# Editing a minibinder against a DUF4262 domain protein

The target is a DUF4262 domain-containing protein from Gammaproteobacteria, or possibly one domain of it. Its site combines a helix face bearing leucines and polar residues with neighboring loops and a short stretch of strand.

Target sequence: MSDVMGKVEDDIKKHGWHVLSVFSKDAPSFSYSIGFTETLDHPEIIMSGLDTSLMHSLINDIGQLIRNGQRFTNNQLSEEVIKGYPVKFSKISELNKEEYLRAAVSIYSIEKFDALQCIWPDKEGKFQEESNTAQEVLS

Starting 64-residue minibinder: MLIAREEDDGTIVVSDEDGRPLVRAYLDGEADVKIPVSDVDDDVEWQALILASAGLRRLRRARQ

This is the structural model for those sequences.
């Protein structure tokens, strides 16, 4: 447990953030950033329902976009994350920060950061009516 | 698990864990070219296309 948190803190110091993936038995895997709050003054980002290496790559790309001056807010659409396809950013409730972003809560305390979910579209560029993709949309 | 790698000629190849190539992608001037090269489930192909796009973004940034 201290080894995992030590790695997280080391990555934040060395690279500006860490990306943590969580595998669930009966729910979609998810990944989230730890450190955007501290180093970029930006909400953390969570993604769900994609291959974890893909979510890792996309969250790193989002981090680079933010480092280069991009800001994302609640209900914002952006084609900068997946070229040619909109992603949608949606604010995460305090309850879901506690439930899902547990390592970030441990490091920063729940009141010290916000989080956005990056919601990805199907290959037609459409967002789900809550059942078309494997991702779990949080509220 | 998907794996992206850059080949010597600048092509991005996204493969599955067994090394089967799923998508080949490259830059053609201002255009991004992505070519599915295996018959896989639509959701796997879509994720491979997304990862290929991320690879092309990294490649384009490196050339600037």
């Amino acid at each position: 447990m201290s080894d995992v948190m030590g790695k997280v803190e080391d990555d934040i110091k060395k690279h500006g953030w860490h990306v943590l993936s969580v595998f669930s038995k009966d729910a979609p895997s998810f990944s989230y950033s730890i450190g955007f709050t501290e180093t970029l003054d930006h909400p953390e980002i969570i993604m769900s329902g994609l291959d974890t290496s893909l979510m890792h790559s996309l969250i790193n790309d989002i981090g680079q976009l933010i480092r280069n001056g991009q800001r994302f807010t609640n209900n914002q659409l952006s084609e900068e994350v997946i070229k040619g396809y909109p992603v949608k950013f949606s604010k995460i409730s305090e309850l879901n920060k506690e439930e899902y972003l547990r390592a970030a809560v441990s490091i920063y305390s729940i009141e010290k950061f916000d989080a956005l979910q990056c919601i990805w579209p199907d290959k037609e560029g459409k967002f789900q009516e809550e059942s078309n993709t494997a991702q779990e949309v949080l509220s | 698990m998907l794996i992206a790698r850059e080949e010597d000629d600048g092509t991005i190849v996204v493969s599955d864990e067994d090394g089967r190539p799923l998508v080949r992608a490259y830059l053609d001037g201002e255009a991004d070219v992505k070519i599915p090269v295996s018959d896989v489930d639509d959701d796997v192909e879509w994720q491979a296309l997304i990862l290929a796009s991320a690879g092309l973004r990294r490649l384009r940034r490196a050339r600037q």

All structures and outcomes come from computed predictions of the complex, not from measurements. Each trial edits the best design so far, called the parent, and is compared with it. Edits carry forward only where stated.

## Trial 1: E to D at position 30

Binder E30 sits in a loop with no stable target contact. Shortening it is expected to make little difference. D30 also finds no partner, which probably explains the indifference.

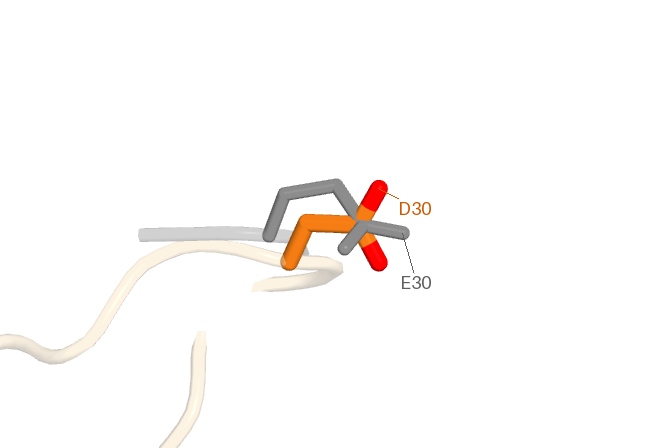
E to D at position 30, with the old side chain gray and the new one orange; target residues, blue in close-ups, are too distant to appear. These views use one predicted model apiece and draw its polar contacts as dashes; some don't hold up in repeat predictions, and the text doesn't count them.

## Trial 2: Q to F at position 47

Q47, on the binder helix, rests against target L50 and L54 and hydrogen-bonds to the backbone of target D51. Phenylalanine here is expected to hurt greatly. The binder has no reliable placement, plausibly because the ring adds bulk and cannot form that bond.

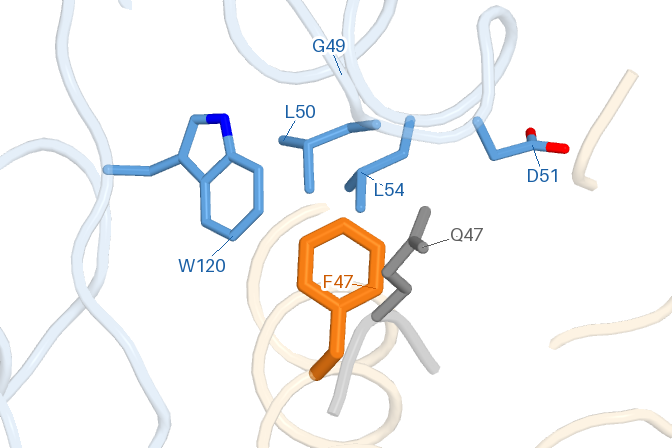
Q to F at position 47, overlaid on the parent's pose near target L50, D51 and L54.

## Trial 3: E to A at position 30, I to T at 50, R to S at 61

On the binder helix, I50 contacts target L54, L58 and I82, and R61 grazes target Q64; loop residue E30 has no partner. Together the edits are expected to hurt severely, and the pose becomes uncertain. A small polar threonine may suit the hydrophobic patch poorly, but its effect is not isolated.

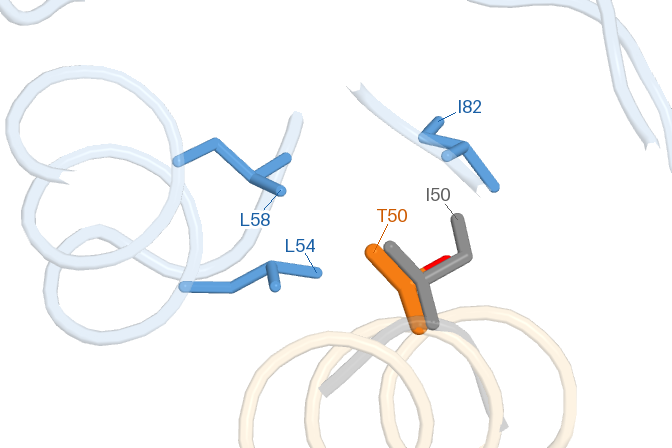
I to T at position 50, overlaid on the parent's pose near target L54, L58 and I82.

## Trial 4: I to L at position 50

This edit moves the branch point of binder I50, which lies against target L54, L58 and I82. It is expected to help, and the variant becomes the parent.

Binder L50 keeps target L54 and I82. Binder W46, L51 and D42 gain packing with target W120, S53 and K123, respectively, while the D42 salt bridge and the hydrogen bonds from M1 and W46 disappear. Leucine's shape may let the helix settle more snugly.

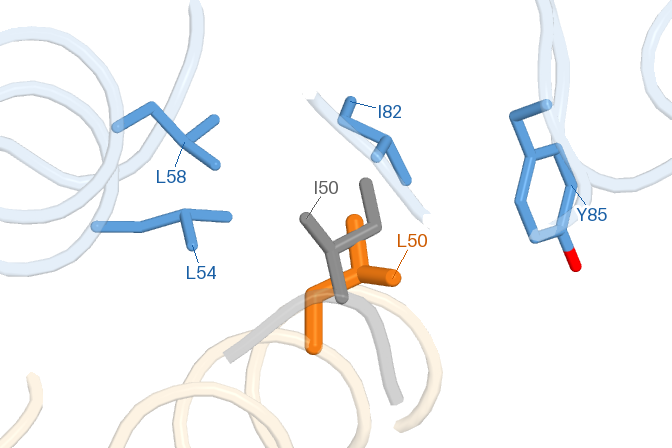
I to L at position 50, beside target L54, L58, I82 and Y85.

## Trial 5: M to Y at position 1

M1, in the binder's terminal loop, brushes target D51, T52 and S53. Tyrosine is expected to hurt badly. Y1 brushes only D51, and binder W46 loses target W120, although the polar links of binder D42 and W46 return. These small shifts do not explain so large a loss.

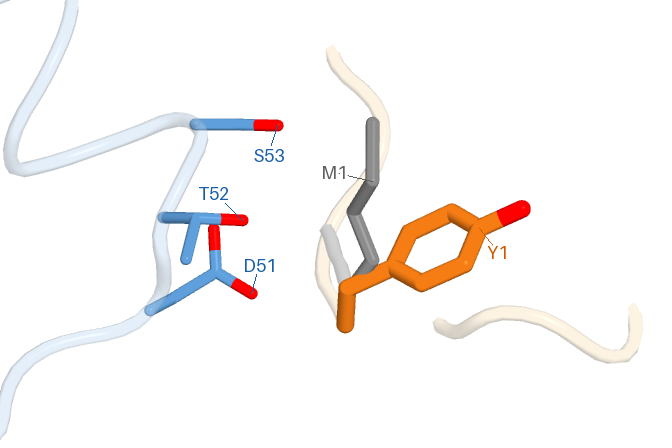
M to Y at position 1, near target D51, T52 and S53.

## Trial 6: A to I at position 54

A54, on the binder helix, scarcely reaches target S57. Enlarging it to isoleucine is expected to help, and the edit carries forward. I54 lies against target S57 and L58, probably filling space that alanine leaves empty. Binder R58 also gains a hydrogen bond to the target S57 backbone and a salt bridge with target D61, while binder L50 reaches target Y85.

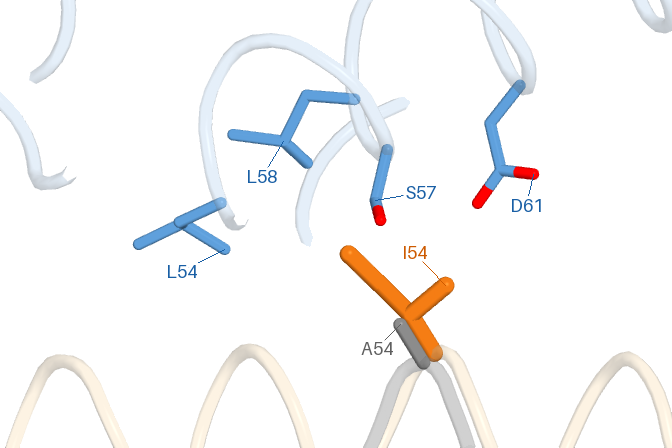
A to I at position 54, facing target L54, S57, L58 and D61.

## Trial 7: W to N at position 46, L to H at 51, I to F at 54

Along the binder helix, W46 hydrogen-bonds to target Y85 and nestles among Y85, W120, D122 and K123. Binder L51 contacts target L54, and I54 contacts target S57 and L58. The combination is expected to hurt greatly, and no dependable pose emerges. Losing tryptophan's broad surface is one possible cause, inseparable from the other edits.

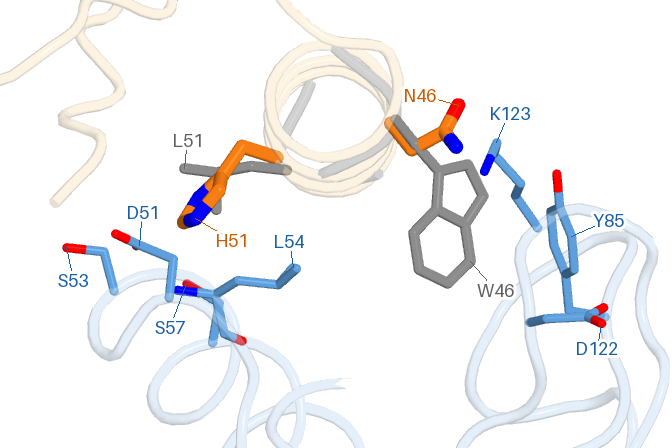
W to N at position 46 and L to H at 51, overlaid on the parent's pose near target L54, Y85, D122 and K123.

## Trial 8: L to F at position 2, A to V at 4, Q to F at 47

Binder loop residue L2 touches target D51 and makes backbone hydrogen bonds to D51 and S53. Strand residue A4 has no steady partner, and Q47 holds the target D51 backbone. These edits are expected to hurt severely.

The binder shifts: F2 disengages, V4 meets target L54, and F47 lies against target L50 and W120. Losing the hydrogen bonds around D51 probably outweighs the new packing.

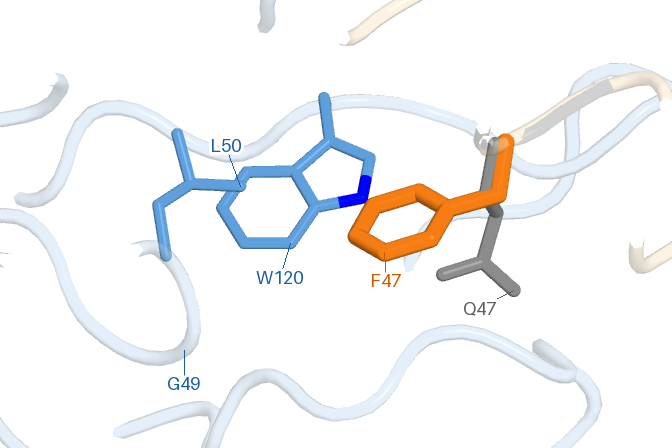
Q to F at position 47, with the parent overlaid on the new pose near target G49, L50 and W120.

## Trial 9: Q to M at position 47, L to F at 51, R to H at 61

Binder Q47 bonds to target D51, L51 rests on target L54, and R61 has no stable contact. Replacing all three is expected to hurt badly, leaving the placement uncertain. Methionine lacks glutamine's amide, a plausible but unisolated cause.

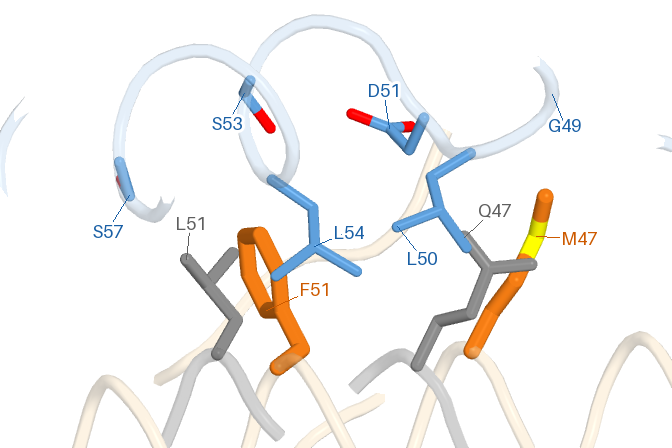
Q to M at position 47 and L to F at 51, near target L50, D51, S53 and L54.

## Trial 10: L to F at position 51

Binder L51 contacts target L54. Phenylalanine alone is expected neither to help nor to hurt appreciably. F51 covers target S53 as well, but binder L2 loses its bond to S53, and other gains and losses may likewise cancel. This tolerance points toward the other edits as the problem in trial 9.

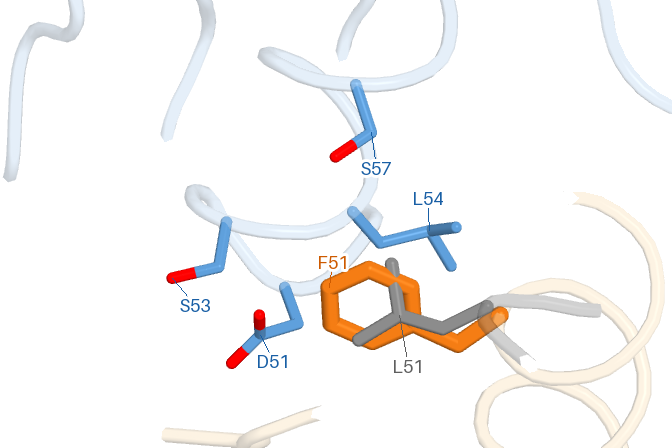
L to F at position 51, beside target D51, S53, L54 and S57.

## Trial 11: I to R at position 3, L to F at 51, I to V at 54

Binder I3, on a strand, has no steady partner; L51 touches target L54, and I54 touches target S57 and L58. The set is expected to help, and all three edits enter the parent.

R3 remains unengaged, F51 covers target S53 and L54, and V54 keeps target L58. Binder D32 gains a salt bridge with target K83, and the hydrogen bond from binder W46 moves from target Y85 to the P121 backbone. The smaller valine may complement the larger ring one turn away, but no single edit can be credited.

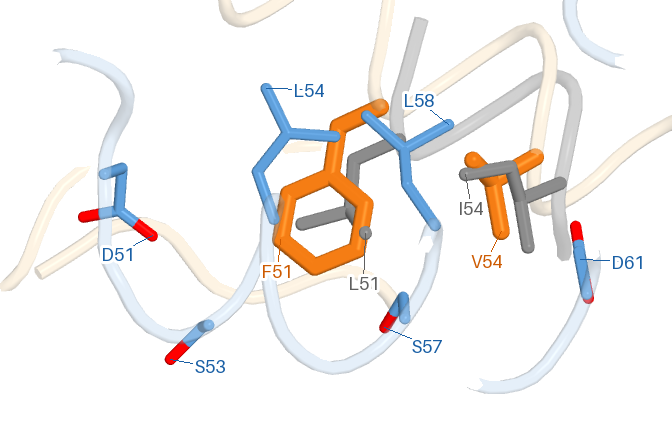
I to V at position 54 and L to F at 51, against target S53, L54, S57 and L58.

## Trial 12: Q to F at position 47

In the new parent, Q47 still contacts target L50 and L54 and bonds to D51. Phenylalanine is again expected to hurt greatly. F47 merely skims target D51 and L54, apparently replacing neither the bond nor the packing.

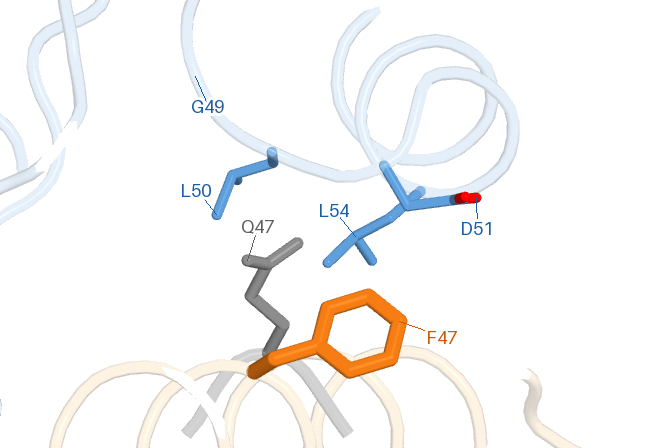
Q to F at position 47, near target G49, L50, D51 and L54.

## Trial 13: Q to W at position 47

Tryptophan replaces binder Q47 beside target L50, D51 and L54. This is expected to hurt severely, and the model finds no trustworthy pose. Tryptophan can donate a hydrogen bond, but is probably too bulky to position it here.

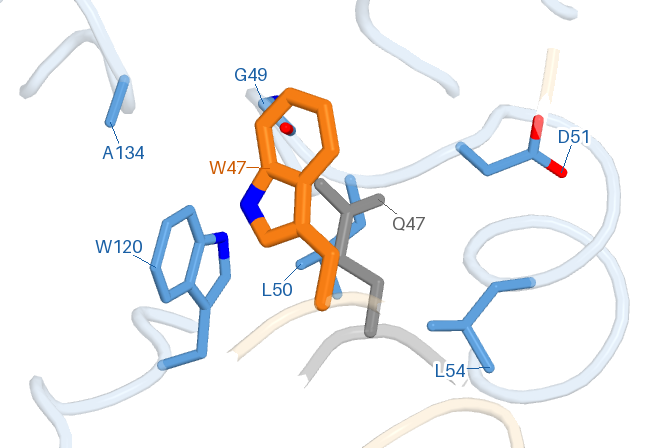
Q to W at position 47, near target L50, D51, L54 and W120.

## Trial 14: L to I at position 50, F to Y at 51, R to K at 61

Binder L50 contacts target L50, L54 and I82, F51 covers target S53 and L54, and R61 grazes target Q64. Little change is expected from these edits, so the parent stays. I50 trades target L50 for L58, Y51 adds hydrogen bonds to target S53 and S57, and K61 remains peripheral. The new bonds may offset reversing trial 4, or simply replace bonds to water.

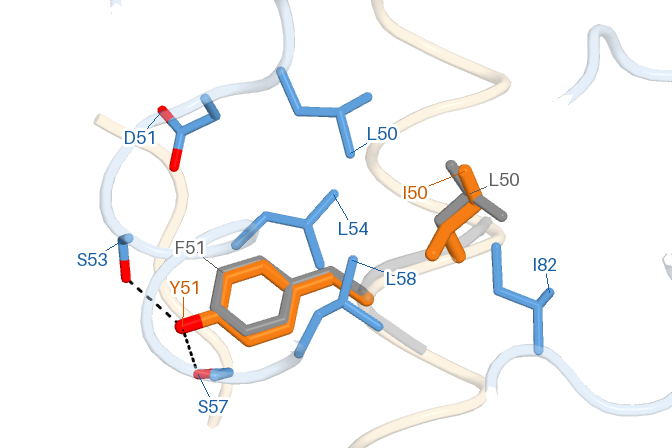
L to I at position 50 and F to Y at 51, beside target S53, L54, S57, L58 and I82.

## Trial 15: D to E at position 32, D to H at 42, R to M at 61

Binder strand residue D32 forms a salt bridge with target K83, while helix residues D42 and R61 brush target K123 and Q64, respectively. The edits are expected to hurt badly. None of the replacements holds a stable contact. The lost charge pairing may contribute, though the effects cannot be separated.

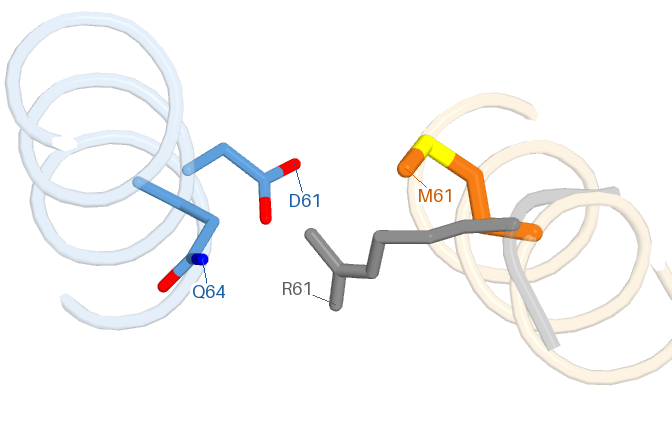
R to M at position 61, near target D61 and Q64.

## Trial 16: L to K at position 2

Binder L2 leans on target D51 and makes backbone hydrogen bonds to D51 and S53. Lysine is expected to hurt. K2 keeps none of these contacts, despite a charge complementary to D51. Leucine's packing may hold the loop where those bonds can form.

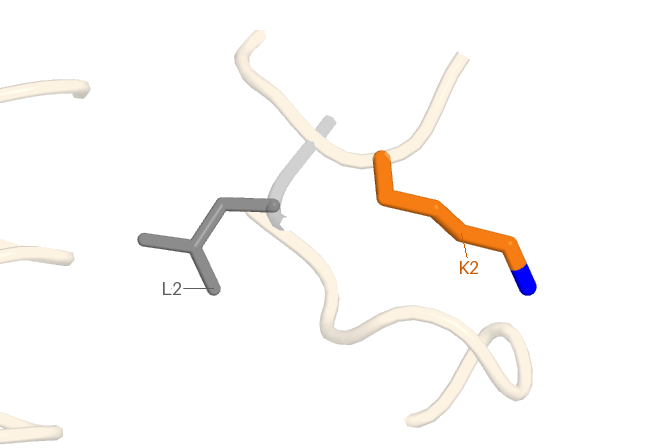
L to K at position 2, with the parent overlaid on the new pose and no target residue near enough to draw.

## Trial 17: Q to R at position 47

Arginine replaces binder Q47, which bonds to the target D51 backbone beside L50 and L54. The edit is expected to hurt greatly. R47 keeps target L50 and forms a salt bridge with D51, but loses L54 and the backbone bond. Charge pairing seemingly cannot substitute for glutamine's fit.

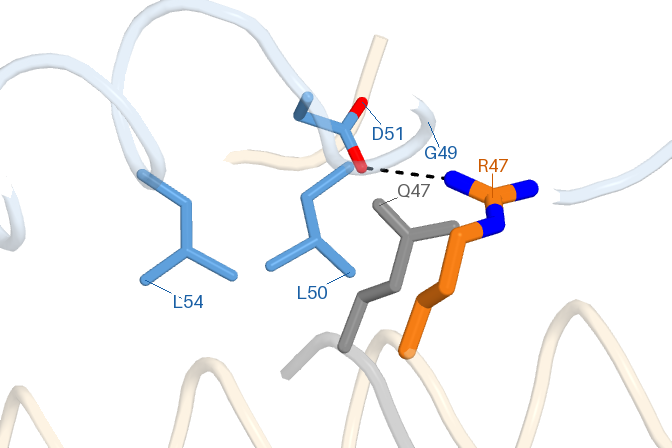
Q to R at position 47, beside target G49, L50, D51 and L54.

## Trial 18: Q to V at position 47

Binder Q47 reaches target L50, D51 and L54. Shortening it to valine is expected to hurt severely. V47 only grazes these residues, and binder L2 loses its bond to target S53. Valine probably lacks both the reach and the polar group needed.

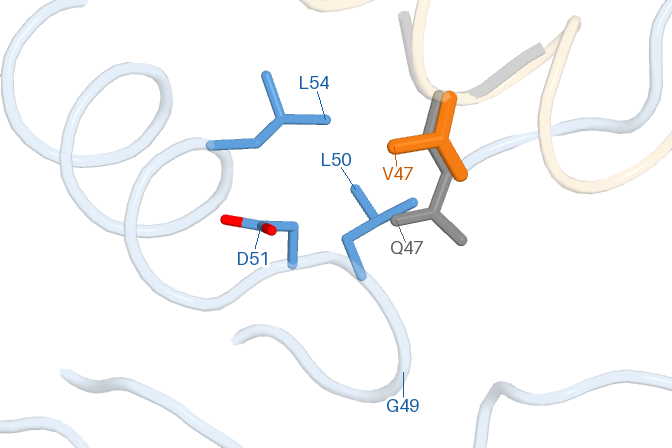
Q to V at position 47, near target G49, L50, D51 and L54.

## The final design and what the target wants

The best design comes from trial 11 and carries I to R at position 3, I to L at 50, L to F at 51 and A to V at 54. Together these edits are expected to help greatly relative to the start, and the interface is predicted with confidence.

Final sequence: MLRAREEDDGTIVVSDEDGRPLVRAYLDGEADVKIPVSDVDDDVEWQALLFASVGLRRLRRARQ

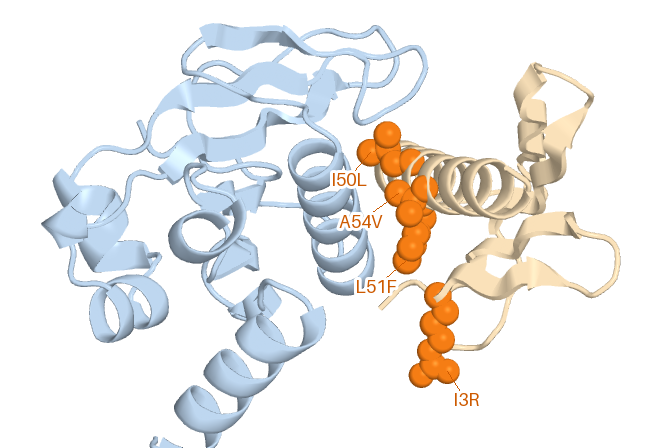
The final complex, with the target pale blue, the binder pale orange and side chains that differ from the start as orange spheres.

The predictions favor a binder helix that combines hydrophobic packing with a precise polar anchor, Q47, bonded to the target D51 backbone. They prefer leucine at binder position 50, against target L50, L54 and I82, and a branched aliphatic residue at 54, against target L58. Binder position 51 is more permissive, accepting leucine, phenylalanine or, alongside other edits, tyrosine.

Around this core, the favored binder keeps M1 and L2 near target D51 and S53. It also places W46 against target Y85 and P121 to K123, and pairs D32 with target K83 and R58 with target D61, although these three binder residues are never edited alone.

The predictions disfavor aromatic, aliphatic or positively charged replacements for binder Q47, tyrosine at position 1 and lysine at 2. Combined edits also suggest avoiding small polar residues at 46 and 50 and any loss of the salt bridge at 32.